Q: The target is a pirin-like C-terminal cupin domain-containing protein from Burkholderia multivorans: MPIVPLPGGGRIGVIAGACRGRTGPVTCVGAADIWDIALPLRASMPLPADAGDRAAIAVVDGRVRINGKLDVHPMHLVVFARAGHDASIDALAPSTLVFLRVRSARPARNGAWTSGAENLR

The starting design is a 63-residue minibinder: MIEFPESLKDRLARPLRDLARLVLRLARDEGTMTEEQRERYYRRIARTAQDIFELIEEEEEEQ

The two are predicted to dock like this:
């Protein structure tokens, strides 16, 4: 699994798809990116959500803040709108994330979805 | 931000938990895994992630 270091600290492990010219070992149907992200405390990263693509971030461990407003706890999934906006992720604790992005032919719904870990029982 | 429908939350609970378990175990144990073991984890993580997207897509089609 290729590892891409992040400038502000942390790393991206590329499981599927590509990141900065590095290609993951898994081939997915439908041109998907699946990244295993590790961020230390106070690290920040951009997470672009291109128009037409379905993108989501799962918080596996730690705690992050998205766009300076939304705090996301472990076992939560945030699904981004397909309208295409850059997301900014700030680690409020050492965090493990999974980024998922797939290309979809369907028109996107505007808005992002979230779920709480406690709500996933 | 829109809260997930309760039916989608129920359907996502297990795949999200499975995803987390796989990712954390890989991070903890990858140094002692064979290459074949790591590849099985990568494929499982990828399949679980795609299952999650399929559930989200199904819910959007029903609305």
């Amino acid at each position: 699994m290729p590892i891409v270091p992040l400038p502000g600290g942390g790393r991206i492990g590329v499981i599927a798809g590509a990141c900065r010219g590095r290609t993951g070992p898994v081939t997915c149907v439908g041109a998907a990116d699946i990244w295993d992200i590790a961020l230390p405390l106070r690290a920040s990263m951009p997470l672009p959500a291109d128009a037409g693509d379905r993108a989501a971030i799962a918080v596996v461990d730690g705690r992050v803040r998205i766009n300076g407003k939304l705090d996301v706890h472990p076992m939560h999934l945030v699904v981004f709108a397909r309208a295409g906006h850059d997301a900014s992720i700030d680690a409020l604790a050492p965090s493990t994330l999974v980024f998922l992005r797939v290309r979809s032919a369907r028109p996107a719904r505007n808005g992002a979805w979230t779920s709480g870990a406690e709500n996933l029982r | 931000m829109i809260e997930f429908p309760e039916s989608l939350k129920d359907r996502l609970a297990r795949p999200l938990r499975d995803l987390a378990r796989l990712v954390l175990r890989l991070a903890r144990d990858e140094g002692t895994m064979t290459e074949e073991q790591r590849e099985r984890y990568y494929r499982r993580i990828a399949r679980t992630a795609q299952d999650i997207f399929e559930l989200i897509e199904e819910e959007e089609e029903e609305q």

Where do they meet?

A: The binder's two helices lie across target strands bearing I15, I34, V60, M75, L77, V98 and L100. The site also includes the target's charged R54 and R82 and loop residues such as P25 and W113. All structures and effects described here are a model's predictions, plausible but unverified by measurement.

Q: In helix 1, binder A20 touches target V60 and M75. Does A20R make the binder stickier?

A: No, it is predicted to be about equally sticky. Arginine keeps both contacts and adds a hydrogen bond to the V60 backbone, perhaps offset by the cost of ordering a flexible side chain. The starting design remains the current lead, and each mutant builds on whichever design leads at the time.

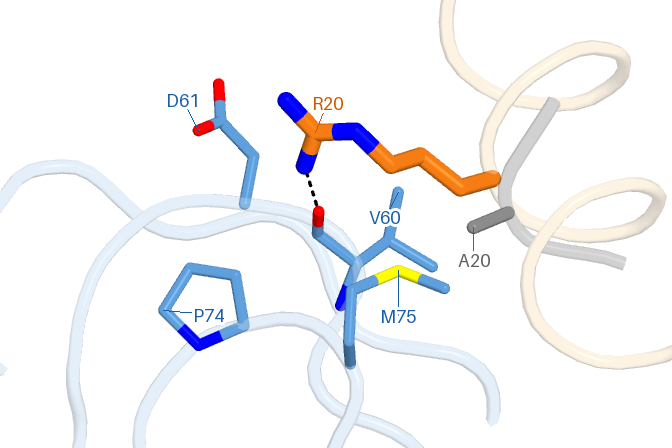
A20R, with the old side chain gray, the new one orange, and target V60, D61, P74 and M75 blue. Throughout, dashed lines are the polar contacts of just the one model drawn; the discussion ignores those that don't recur across predictions.

Q: Binder M1, in the opening loop, touches target L70 and V78, while V23 in helix 1 meets target V98. Verdict on M1K/V23H?

A: Strongly detrimental, by prediction. K1 has no stable partner, and H23 sits against target V60 and V98. Putting polar groups where hydrophobic ones met the target may be the cost, though either change could dominate.

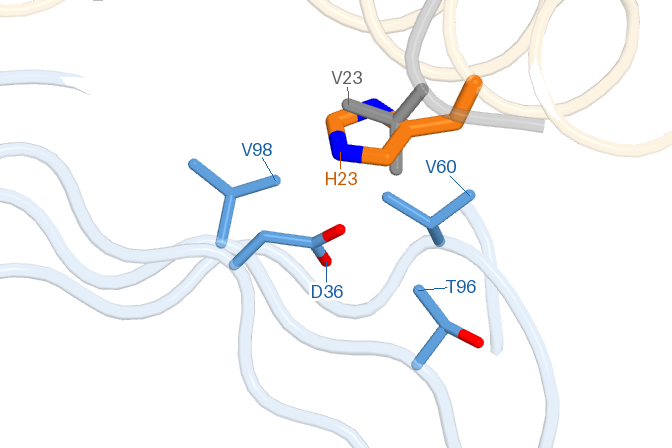
V23H among target D36, V60, T96 and V98.

Q: Binder A13 in helix 1 has no lasting contact, and A49 in helix 2 rests on target I34 and L100. Will the target be bound less tightly after A13F/A49F?

A: Yes, less tightly in the model. F13 finds no partner. F49 adds target A32 and V102, but its binder neighbors A46 and Q50 lose their packing against target V26 and C28, suggesting that the ring crowds the helix.

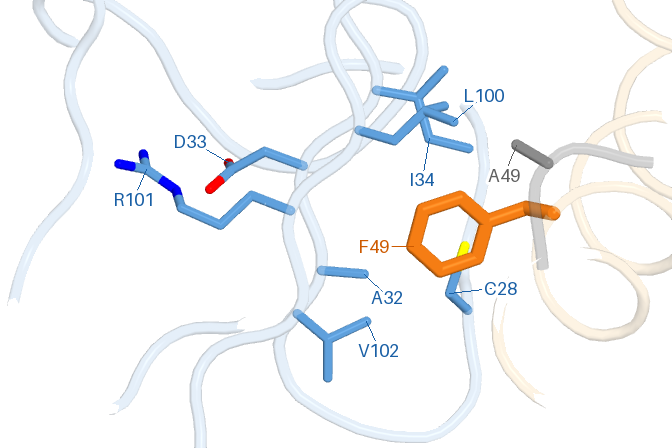
A49F near target A32, I34, L100 and V102.

Q: Binder loop residue F4 touches target L77, V79 and W113 through S115, with a backbone hydrogen bond to T114. L19 in helix 1 meets target V98. Does F4W/L19V make the binder stickier?

A: No, it is predicted to be far less sticky. W4 retains only L77 and V79, and V19 hardly reaches V98. Tryptophan may be too bulky and valine too short, but their effects cannot be separated.

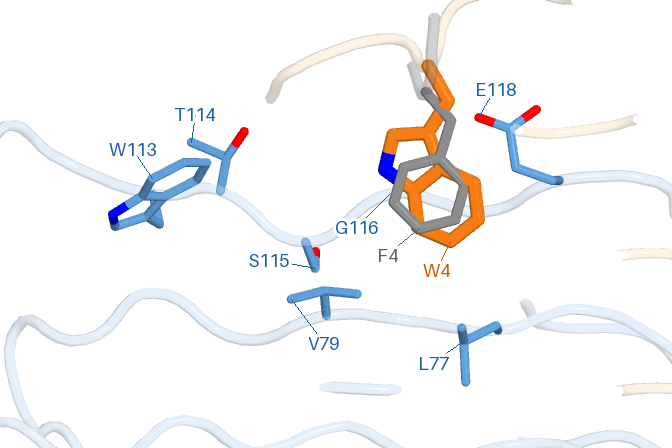
F4W beside target L77, V79, W113, T114 and S115.

Q: F53 in helix 2 lies against target R54, A55, A56 and L100 through V102. Verdict on F4V/F53R, which also replaces that loop phenylalanine?

A: Strongly detrimental in the prediction, which cannot place the binder reliably. Shrinking one hydrophobic contact while bringing a positive charge near target R54 is a plausible cause.

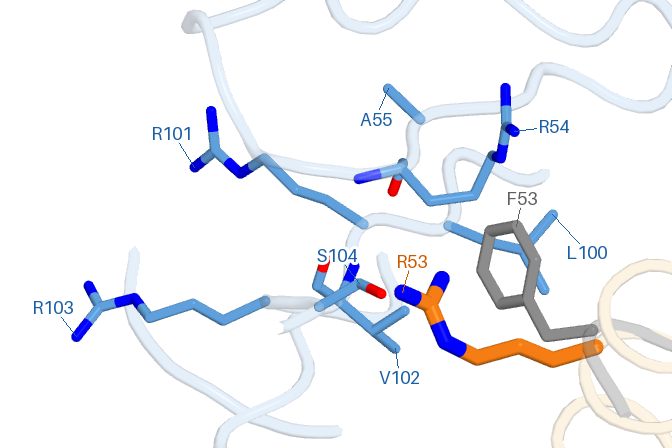
F53R laid onto the earlier pose, near target R54, L100, R101 and V102.

Q: Binder E61, late in helix 2, forms a salt bridge with target R106. Will binding be less tight after E61A?

A: No, it is expected to be about equally tight. The bridge disappears, while binder I56 gains target V79. That charge pair seems dispensable, perhaps because water competes for both partners.

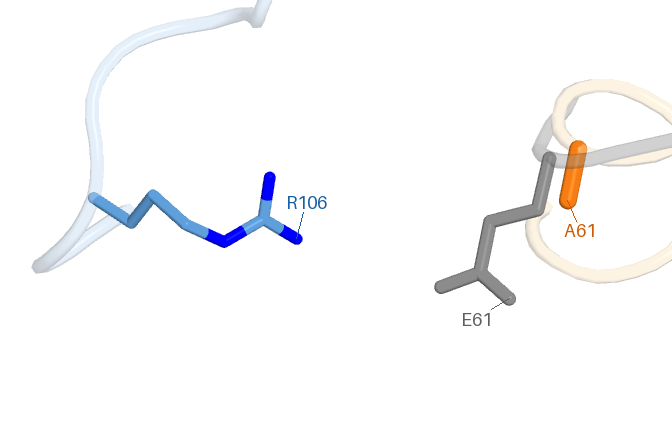
E61A opposite target R106.

Q: The binder's terminal Q63 only grazes target R109. Does Q63I make it stickier?

A: No, less sticky, the model predicts. I63 does settle against target W113, so the contacts do not explain the decline.

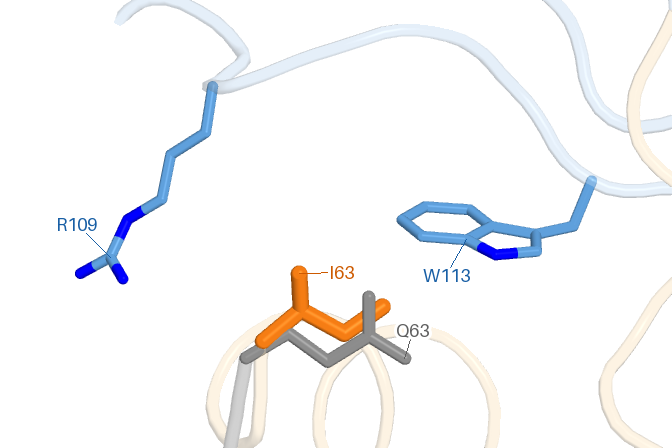
Q63I with target R109 and W113.

Q: In helix 2, Q50 touches target C28 and hydrogen-bonds to the V29 backbone. Binder E60 forms salt bridges with target R54 and R82 and touches R109 and W113. Verdict on Q50Y/E60W?

A: Detrimental, as computed. Y50 merely brushes target V29 and V102, while W60 lies against R54 and W113. Aromatic packing apparently fails to replace the lost hydrogen bond and salt bridges.

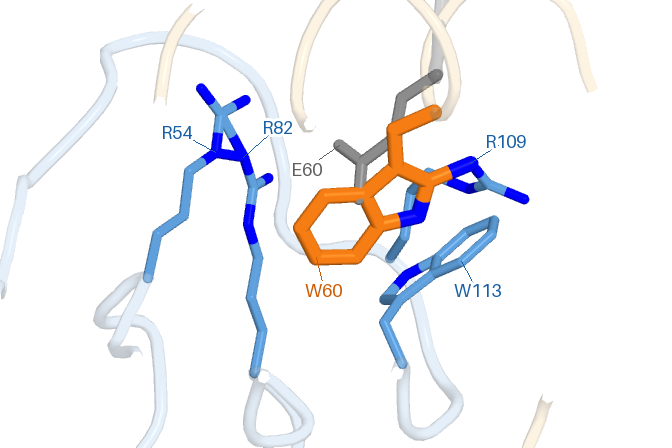
E60W among target R54, R82, R109 and W113.

Q: Binder A20 meets target V60 and M75, and I45 in helix 2 rests on target I15. Will the target be held less tightly after A20V/I45Y?

A: No, about equally tightly by prediction, so the current lead stands. V20 keeps alanine's contacts. Y45 keeps I15 and adds target I34, D36 and V98, with a hydrogen bond to D36. Both positions seem to have room, but the contacts do not explain why the extra reach brings no gain.

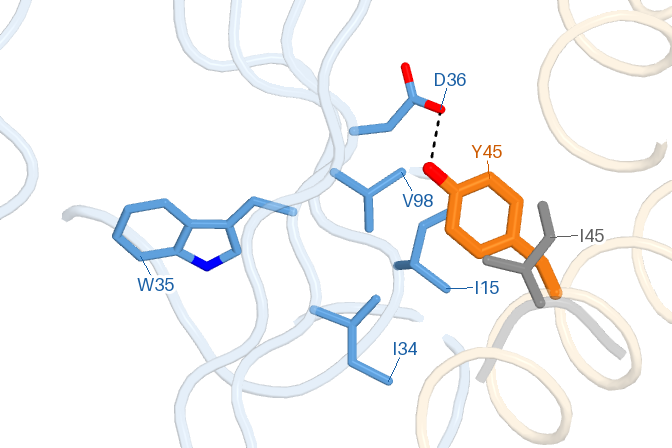
I45Y among target I15, I34, D36 and V98.

Q: In helix 1, K9 has no consistent partner and L12 just skims target L77. Does K9R/L12K make the binder stickier?

A: No, it is predicted to be less sticky. R9 stays unengaged, K12 lies against L77, and the binder shifts, with its F4 losing L77. A charge beside this hydrophobic patch may be unwelcome, although neither change is isolated.

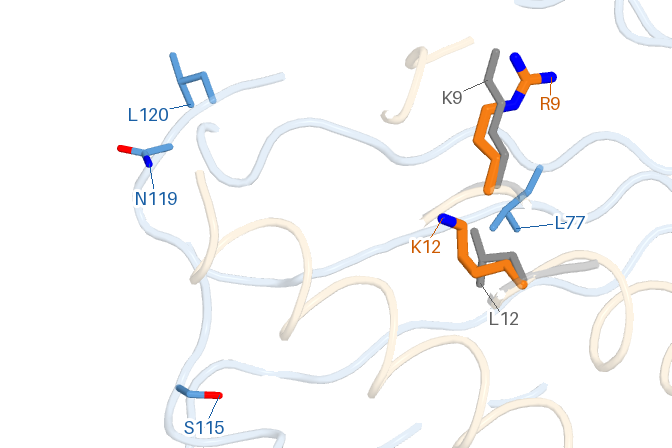
L12K and K9R with target L77, S115, N119 and L120.

Q: Binder E60 pairs with target R54 and R82. Verdict on E60R alone?

A: Strongly detrimental by prediction. Both salt bridges vanish, and R60 sits close to the likewise positive R54. The binder moves, and its Q50 loses the hydrogen bond to target V29. Charge reversal likely turns attraction into repulsion.

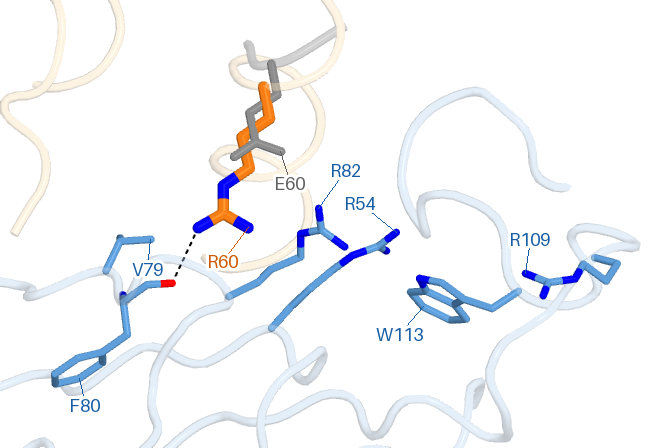
E60R near target R54, R82, R109 and W113.

Q: Binder F53 spans target R54 through A56 and L100 through V102. Will binding be less tight after F53L?

A: No, it is tighter in the model, and this mutant becomes the current lead. L53 keeps just L100 and V102, but binder I52 now reaches target L100, and binder I56 reaches target R54 and V79. A smaller, still hydrophobic side chain may let the surrounding helix seat better.

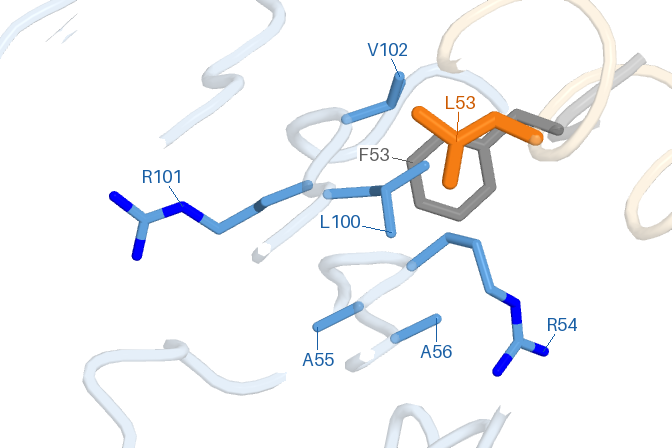
F53L between target R54, A56, L100 and V102.

Q: L24 in helix 1 rests on target V60. Does L24F make the binder stickier?

A: No, it is modelled as less sticky. F24 keeps V60 and adds target D61. A ring beside a carboxylate may be a poor match, but the contacts give no clear explanation.

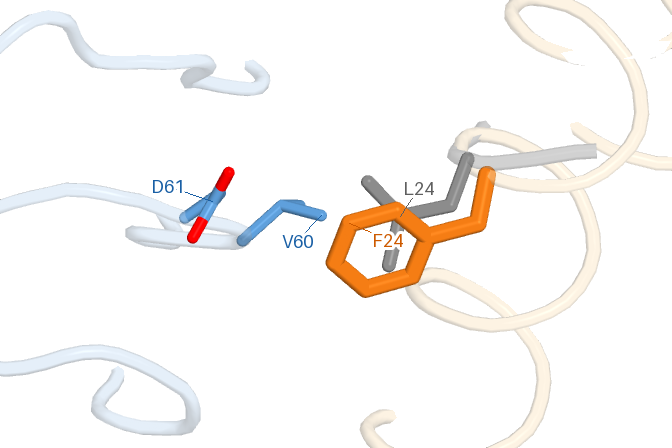
L24F beside target V60 and D61.

Q: Binder A20 touches target V60 and M75, and binder A49 touches target I34 and L100. Verdict on A20R/A49S?

A: Roughly neutral, as predicted, so neither change is kept. R20 again bonds to the V60 backbone, and S49 preserves alanine's contacts, probably because it is nearly as small. Binder L16 trades target M75 and H76 for L77.

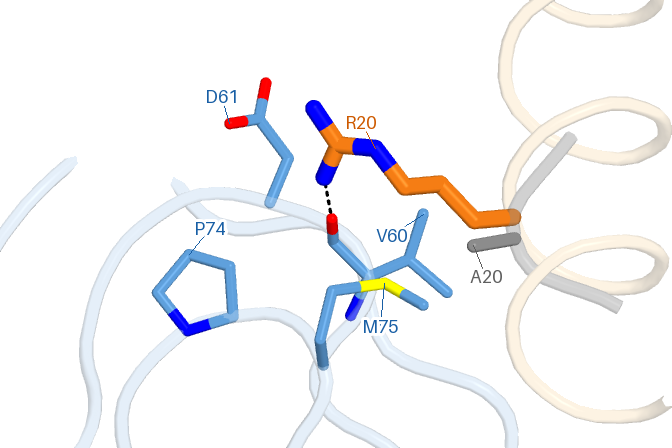
A20R near target V60, D61, P74 and M75.

Q: Will the target be bound less tightly after A49Y/E60N, replacing the alanine over target I34 and L100 and the glutamate paired with target R54 and R82?

A: Yes, far less tightly by prediction, with no dependable binding arrangement. Crowding at 49 and loss of the negative charge at 60 could both contribute.

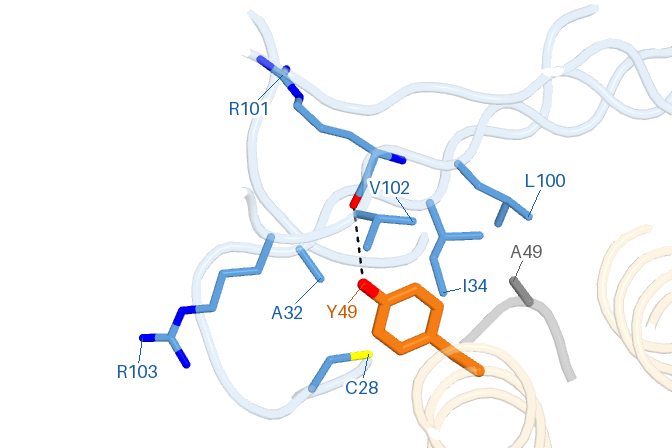
A49Y with target C28, A32, I34, L100 and V102.

Q: I56 in helix 2 touches target R54 and V79. Does A49V/I56Y, which also replaces that same alanine, make the binder stickier?

A: No, far less sticky in the model. V49 touches target C28 and I34 but loses L100, and Y56 exchanges target V79 for V102. The binder shifts, rearranging helix 1's contacts too. Extra bulk at either position may prevent the earlier fit.

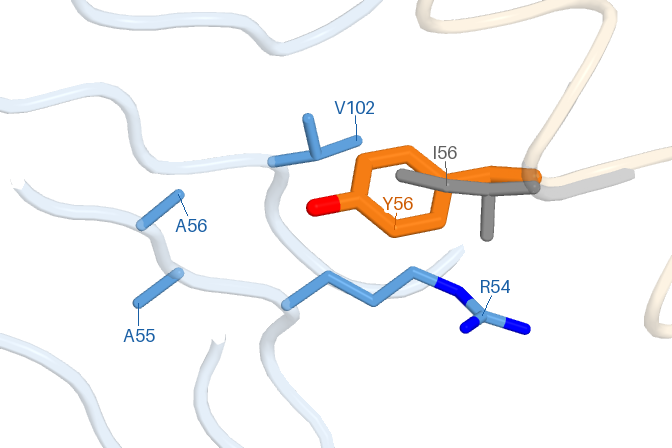
I56Y, with the old binder laid onto the new pose, near target R54, A55, A56 and V102.

Q: Binder loop residue I2 grazes target N119 and L120, and E39 in helix 2 has no settled contact. Verdict on I2T/E39M?

A: Beneficial, as computed, and both changes join the current lead. T2 only brushes target A117, while M39 lies against target P25. That hydrophobic contact is a plausible reason, though either change could be responsible.

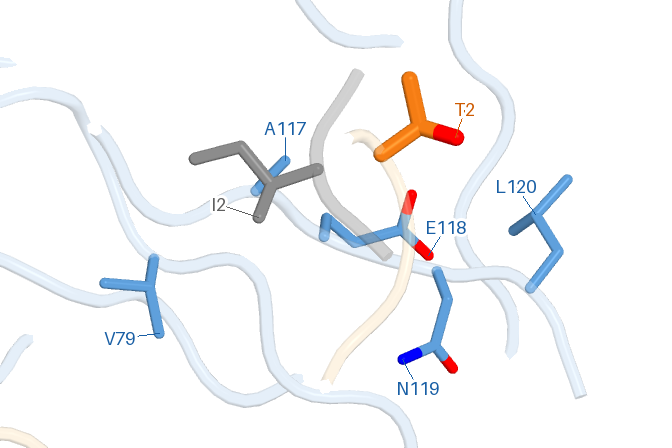
I2T near target A117, E118, N119 and L120.

Q: Binder A49 still sits on target I34 and L100. Will binding be less tight after A49R?

A: Yes, far less tight in the prediction, which finds no convincing placement for the binder. A long, charged side chain probably cannot fit this close hydrophobic contact.

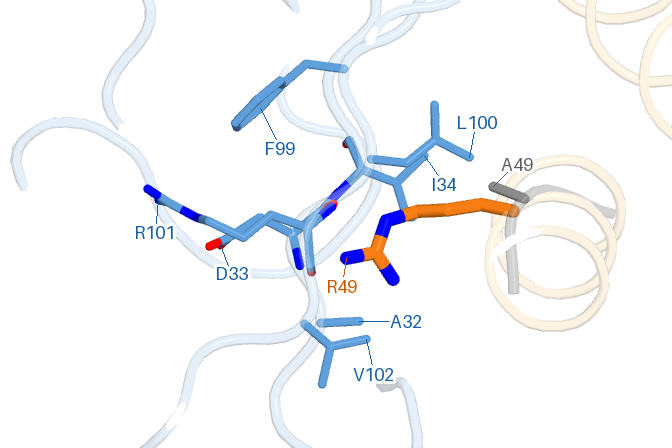
A49R laid onto the earlier pose, near target A32, I34, L100 and V102.

Q: Which design comes out best overall?

A: The one carrying I2T/E39M/F53L, predicted to be far better than the start, with a confidently modelled interface: MTEFPESLKDRLARPLRDLARLVLRLARDEGTMTEEQRMRYYRRIARTAQDILELIEEEEEEQ

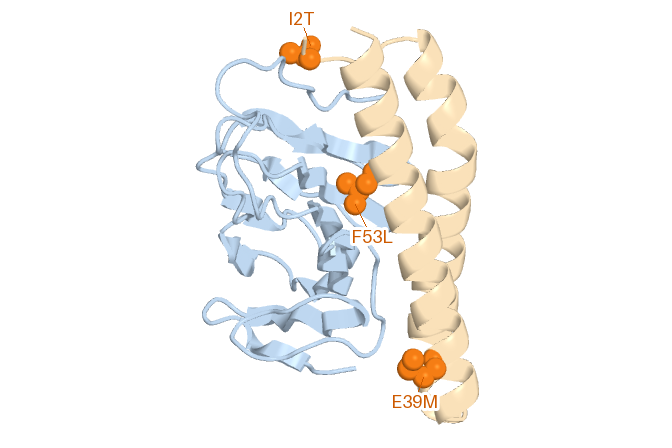
The final complex, with the target pale blue, the binder pale orange, and side chains that differ from the start as orange spheres.

Q: What does this target want from a binder?

A: The predictions favor a closely fitted hydrophobic face. Binder F4 covers target L77 and V79, while L16, L19, A20, V23 and L24 in helix 1 cover target M75, V60 and V98. Along helix 2, they favor a small residue at 49, leucine over phenylalanine at 53, and possibly methionine at 39, with I52 and I56 completing the packing. Positions 20 and 45 appear to tolerate larger side chains.

Among polar contacts, they favor glutamate at binder position 60, facing target R54 and R82, and probably Q50's hydrogen bond to the target backbone, whereas the binder's E61 is expendable. They argue against positive charge at 60, bulk at 49, and larger aromatic rings added simply to touch more of the target.